The starting design was an 82-residue minibinder modelled against an SseB-like type III secretion system protein from Actinomycetes.

Target sequence: MDAARLAALETAALEVEQHVAADGWDAPPRLFALVPTAELLAAEPALAVQLGPADPEALTPVEQEDLPEHDTLDELLAGIGWPEGVLGAALVVERLVLPPEAEAGMPGDEQEALDWLSSHPQRQEVRVAVAVLRDGPRACVLRMRAHEEEVLRGPDLVPALAEALAATLAD

Starting design: MIIDPFDLYMLILIQLDEEMDEAVEAGDEARYRRLERIFDDLVETLEASGVEYDRAYGEFVRNEDGGRYRYPRRRRDAFERR

Co-folded model of the target and the binder:
Amino acid sequence: MDAARLAALETAALEVEQHVAADGWDAPPRLFALVPTAELLAAEPALAVQLGPADPEALTPVEQEDLPEHDTLDELLAGIGWPEGVLGAALVVERLVLPPEAEAGMPGDEQEALDWLSSHPQRQEVRVAVAVLRDGPRACVLRMRAHEEEVLRGPDLVPALAEALAATLAD
Amino acid sequence: MIIDPFDLYMLILIQLDEEMDEAVEAGDEARYRRLERIFDDLVETLEASGVEYDRAYGEFVRNEDGGRYRYPRRRRDAFERR
């Protein structure tokens, strides 16, 4: 594992979170390919001339538009695959979560549960950006809507999400 | 995919603790205080929601299946908080 590549992955995770944050909250999931910046510039000579050479380890997030129809995040990710030139992926999602014991009153019916969650006084809203590379490195950033002034960074803040995203890169 | 809320809250508190340590190491008191406010707010939210605090071990505990988690309870004030 290259320390410079890991730092580029961490930078990419922060960049996609900030990019999505500029559009505000209450957004659908957004998905990004992570490609070597040098390869992107090689394919776009006008940009290479304009921007100059990239650091060898730099990663550029490329947003994937027109995501497949899905009801759940698992369904979305199940339909995702990546060509070999894509070194990794990043995903930005918003989650509405409750503190643990508060879930005890959740209705069993799915529509009733969603209504109940959205009006719960202890609900927390988080934006999670997860970035992973094919060969294992991970980065995650998390922002709480109630505390927008800080973003938290760590490789495994939401391990289940990182694992799900990494699975899309497996051939 | 299901993100267990208890696990998420505990991972956030662990990460806050680590970043507060980094703020101390960097001498960044302003950041330390911002992180501390978030930490204290989350702890208050957990306690208000009914998450059990085991005083004998200084740990928040999950009531079901006998699970036990080691989580920061309180931090000593590295900047001599008033």

The binder's N-terminal loop rested on the target's Leu73 and the helix carrying Ala160, Leu161 and Ala164. Its first helix lay across target residues Val97, Leu142, Leu152 and Leu157, while its second ran from the target's Glu150 and His147 to Pro99 and Pro100.

All structures and binding outcomes here are predictions, with no measured affinities behind them. Each design was built on and compared with the template, meaning the best sequence up to that point.

## Design 1

M1H+Y9I+I38S was predicted to diminish binding sharply. In the template, Met1 sat against the target's Leu73 and Leu161, Tyr9 against its Pro99 and Pro100, and Ile38 against its His147 and Glu150. The variant could not be placed reliably. Losing nonpolar surface at several sites may explain this, but no single substitution can be blamed.

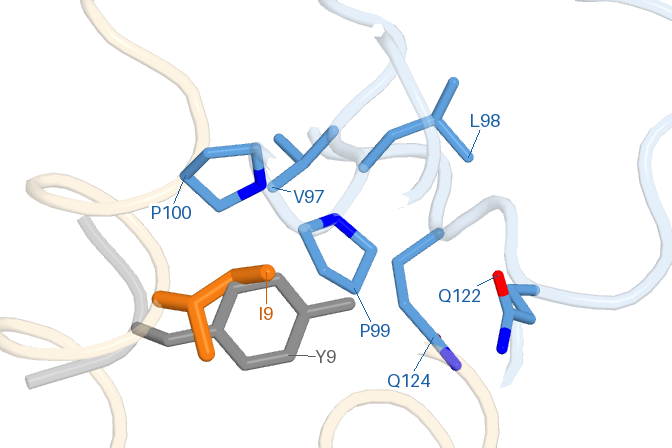
Y9I near target Val97, Pro99 and Pro100, with the old side chain gray, the new one orange and target residues blue. Here and below, any dashes link polar atoms that lie close in one sampled model; the description keeps to bonds found in a majority of the models.

## Design 2

Y9D alone diminished predicted binding. The tyrosine had covered the target's Pro99 and Pro100, whereas aspartate only grazed Val97, and several contacts elsewhere disappeared. A short, charged side chain probably suited this nonpolar surface poorly.

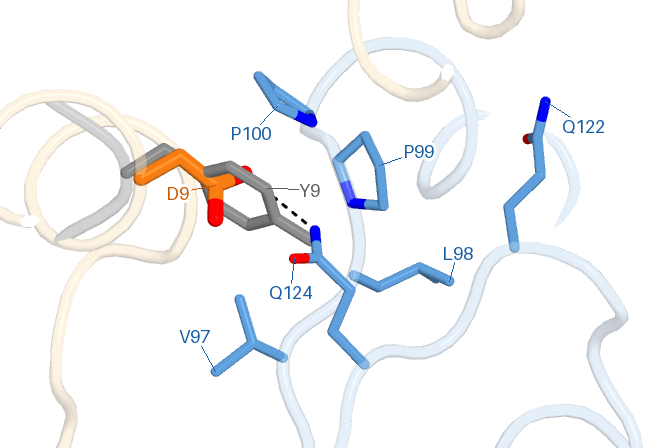
Y9D beside target Val97, Pro99 and Pro100.

## Design 3

With L11V+I38L+D41T, binding was again predicted to diminish. Leu11 had touched the target's Pro159, while Ile38 and Asp41 met its His147, the aspartate through a hydrogen bond. The new binding mode was too uncertain to show which change mattered.

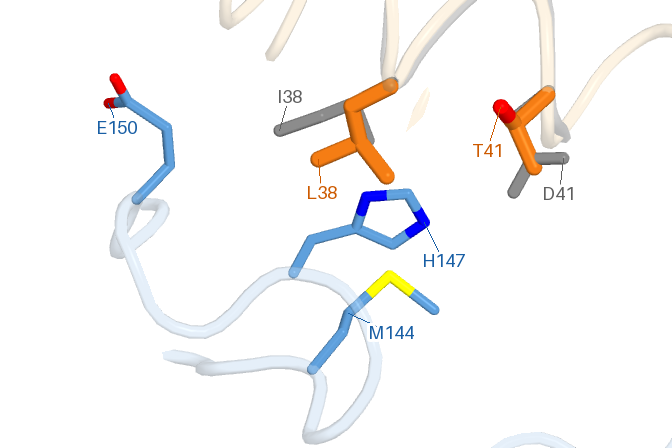
I38L and D41T near target Met144, His147 and Glu150.

## Design 4

E19Q left predicted binding about level, and the template stayed. Glutamine still leaned on the target's Leu152 but lost glutamate's hydrogen bond to the Arg153 backbone, as did the binder's Gln15. Neither those bonds nor the negative charge seemed essential here.

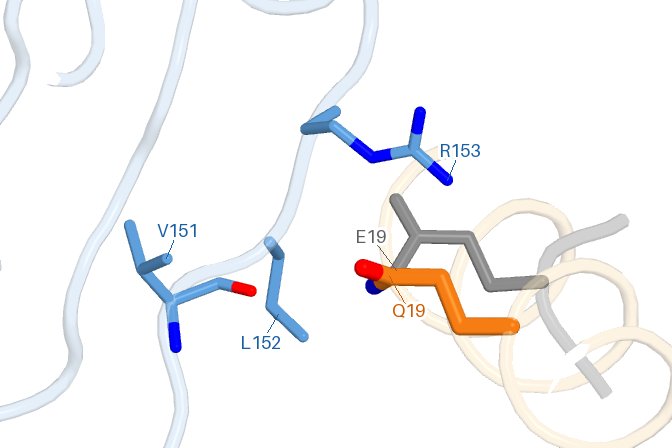
E19Q beside target Val151, Leu152 and Arg153.

## Design 5

L11N was predicted to boost binding greatly and became the template. Leucine had simply rested on the target's Pro159. Asparagine instead hydrogen-bonded to the backbone of Asp156 and Leu157 while nestling against Leu157. The likely reason for the gain is that its amide satisfied exposed backbone groups in this target loop, which a hydrocarbon side chain cannot do.

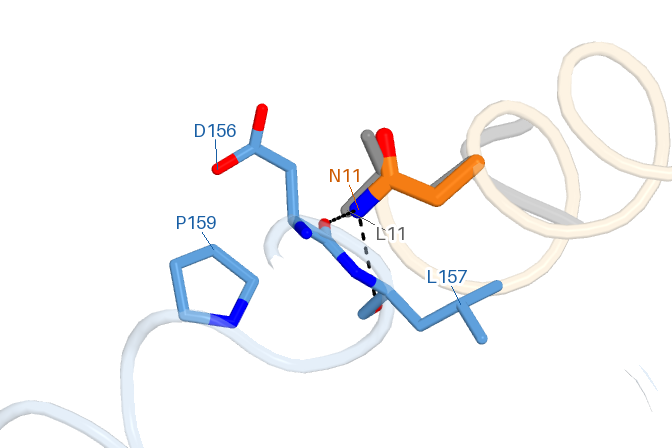
L11N beside target Asp156, Leu157 and Pro159.

## Design 6

R31Y+L46Y+V51A made no clear difference to predicted binding and was not kept. Position 31 lost its salt bridge to the target's Glu150, but also its unfavorable closeness to Arg153. Position 46 shifted from the target's Pro100 to Pro99, and Ala51 let go of Pro100. Meanwhile, the binder's Ile2 picked up packing as Met1 lost some, so gains and losses may have cancelled.

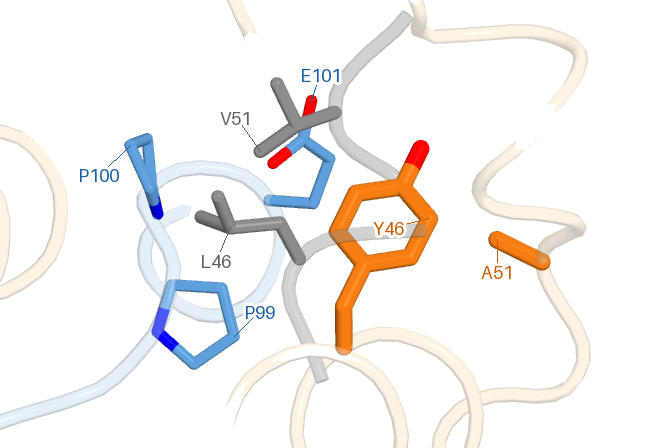
L46Y and V51A near target Pro99, Pro100 and Glu101.

## Design 7

After Y9F, predicted binding was essentially unchanged, so tyrosine stayed. It had touched the target's Pro99, Pro100 and Gln124, and phenylalanine lay along Val97, Leu98, Pro99 and Gln124. Together with the aspartate result, this suggested that the ring mattered more than the hydroxyl.

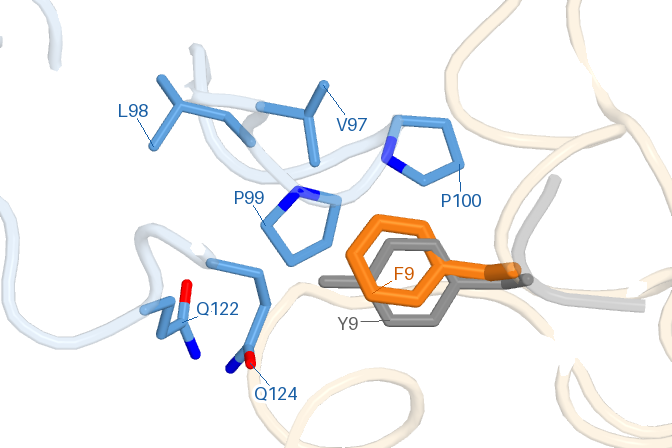
Y9F among target Val97, Leu98, Pro99, Pro100 and Gln124.

## Design 8

P5K+I12V+R31L was predicted to diminish binding severely. Lys5 gained a salt bridge to the target's Glu103 where proline had made only glancing contact. However, position 12 moved from the target's Leu142 to Leu152, and Leu31 gave up the Glu150 salt bridge. Design 6 had tolerated that last loss, so thinner packing or removal of the rigid proline may have mattered more.

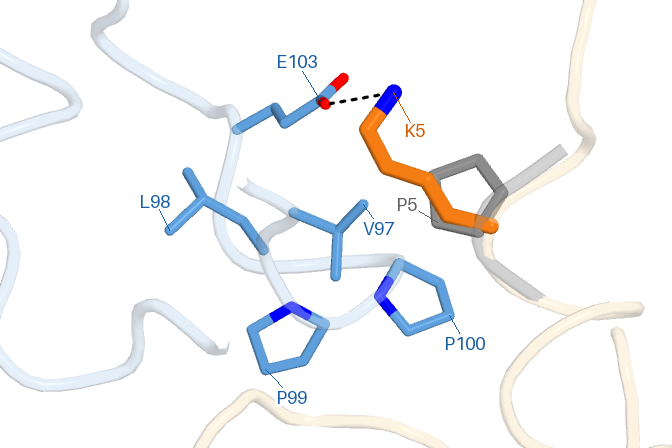
P5K near target Val97, Leu98, Pro100 and Glu103.

## Design 9

Predicted binding diminished with M1I+R34K+L42Y. Ile1 kept methionine's partners, and Tyr42 touched the target's Met144 as leucine had. The visible loss was at position 34, where lysine failed to keep arginine's salt bridge and packing with the target's Glu150. That is a plausible cause, though it was not isolated.

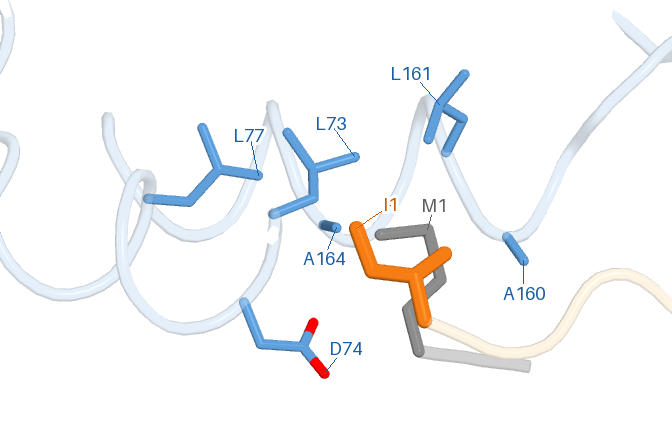
M1I beside target Leu73, Asp74, Ala160, Leu161 and Ala164.

## Design 10

L8I neither boosted nor diminished predicted binding appreciably, and leucine was retained. Isoleucine held on to the target's Val97 and added Val158, while the binder's Met1 lost some packing. This greasy patch seemed to accept either isomer.

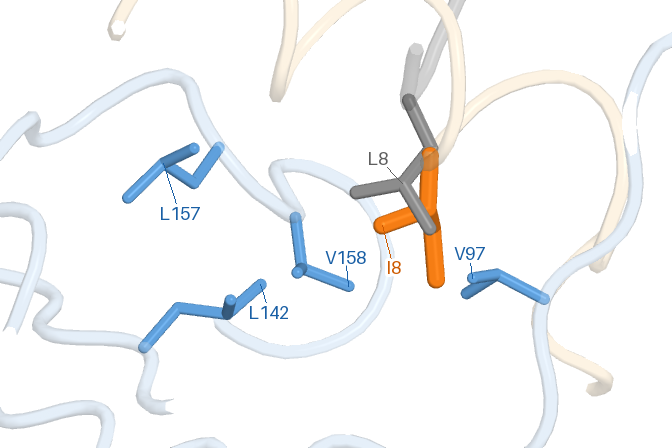
L8I among target Val97, Leu142, Leu157 and Val158.

## Design 11

I3Q+L46I+V51I was predicted to diminish binding. Both new isoleucines still reached the target's Pro100, but Gln3 lost the hold that Ile3 had on the target's Val158. A polar group at that nonpolar spot may have been the cost, which new hydrogen bonds from the binder's Tyr9 did not offset.

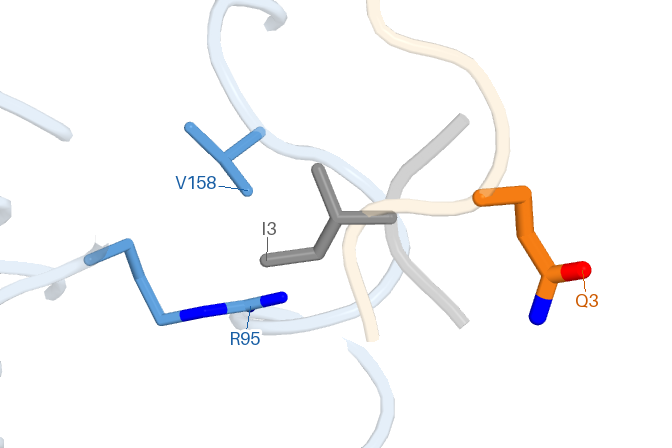
I3Q near target Arg95 and Val158.

## Design 12

For Q15E+R31G+L42F, the prediction was diminished binding. Glu15 stayed against the target's Arg153 and Leu157 but lost the hydrogen bond to the Arg153 backbone. Gly31 dropped the Glu150 salt bridge, while Phe42 still met Met144. Each of those losses had been tolerated in another design, so burying a charge or loosening the helix with glycine might also have contributed.

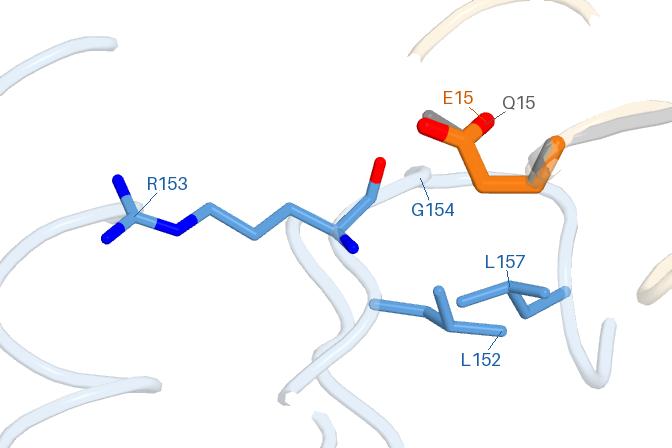
Q15E beside target Leu152, Arg153, Gly154 and Leu157.

## Design 13

I12W diminished predicted binding. Isoleucine had touched the target's Leu142, and tryptophan spread further, onto Val97, Met144, Leu152 and Leu157, even hydrogen-bonding to the Leu157 backbone. Yet the binder's Asn11 lost its own bond to that backbone, and its Ile3 left Val158. The bulky ring probably won its contacts by displacing more useful ones.

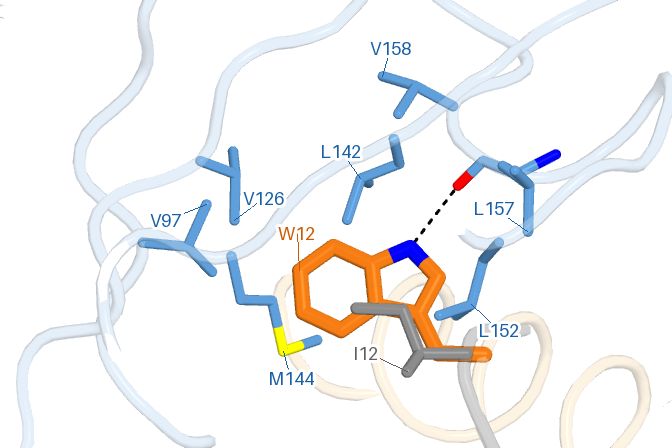
I12W among target Val97, Leu142, Met144, Leu152 and Leu157.

## Design 14

Binding was predicted to diminish with I3L+E19R+R34L. Leu3 kept the target's Val158 and added Arg95. Arg19, however, lost glutamate's packing on Leu152 and its backbone hydrogen bond, merely brushing the like-charged Arg153. Leu34 could not form the Glu150 salt bridge. Either charge change could have been responsible.

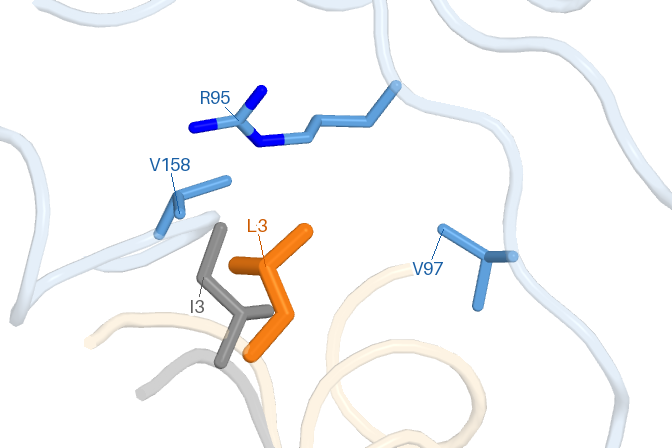
I3L near target Arg95, Val97 and Val158.

## Design 15

I2L+D7E+S49Y was predicted to boost binding and became the template. Ile2 had hardly reached the target, whereas Leu2 settled onto its Leu73, Asp74, Ala160, Leu161 and Ala164, largely replacing Met1. Tyr49 gave up serine's bond to the target's Pro100 backbone, but extended its packing to Glu101 and Gln122 and hydrogen-bonded to His120 and Gln122. Position 7 made no lasting contact before or after. Positions 2 and 49 are thus the likelier contributors, though neither substitution was tested alone.

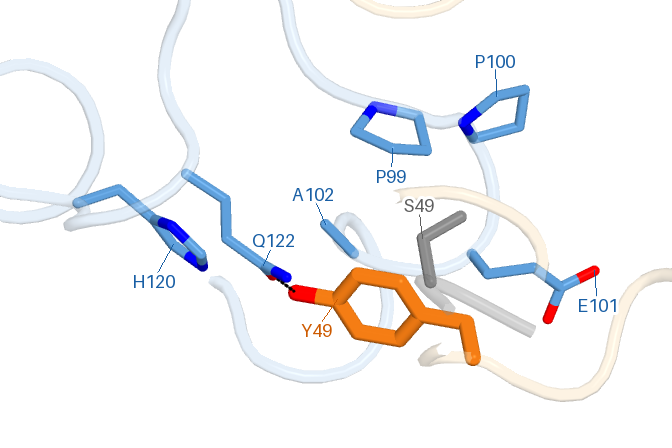
S49Y among target Pro99, Glu101, Ala102, His120 and Gln122.

## Design 16

Y9R was predicted to diminish binding. Arginine traded tyrosine's packing on the target's Val97, Leu98 and Pro99 for a hydrogen bond to the Gln122 backbone, and the binder's Leu8 lost much of its packing too. As with aspartate, a charged side chain seemed a poor replacement for the ring.

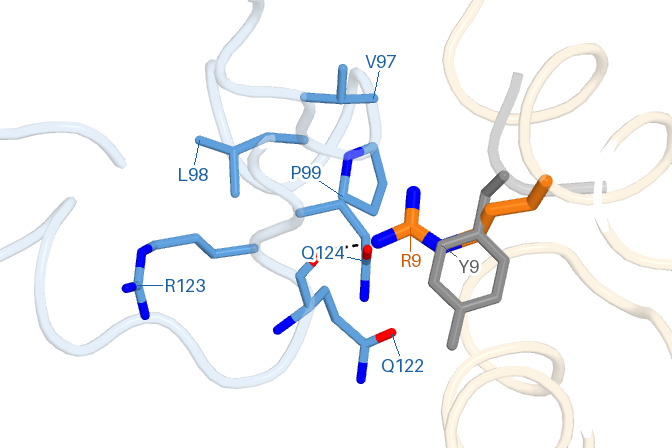
Y9R near target Val97, Leu98, Pro99 and Gln122.

## What the predictions favor

The best overall was Design 15, which carried I2L+D7E+L11N+S49Y. It had a confidently modelled interface and was predicted to bind far better than the start.

Final design: MLIDPFELYMNILIQLDEEMDEAVEAGDEARYRRLERIFDDLVETLEAYGVEYDRAYGEFVRNEDGGRYRYPRRRRDAFERR

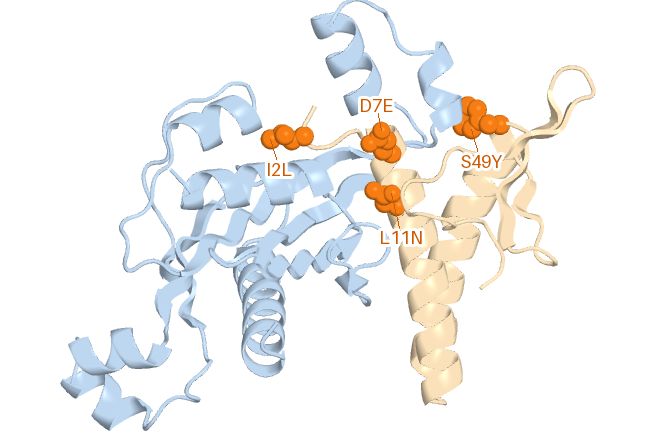
The final complex, with the target pale blue, the binder pale orange and side chains that differ from the start shown as orange spheres.

The predictions favor a nonpolar core with well-placed polar groups around it. In the core, that means leucine or isoleucine at binder position 8, an aromatic ring at 9 over the target's Val97 to Pro99, and a medium-sized aliphatic residue at 12 against Leu142. The clearest gain came from asparagine at 11, which paired with the target backbone around Leu157.

Combined substitutions give weaker support for leucine at binder position 2, a hydrophobic residue at 3, arginine at 34 facing the target's Glu150, and tyrosine at 49 reaching its His120 and Gln122.

The changes to avoid are a charge at position 9, tryptophan at 12 and, less certainly, a positive charge at 19. Extra contacts deserve caution whenever they displace the backbone hydrogen bond made by the binder's Asn11.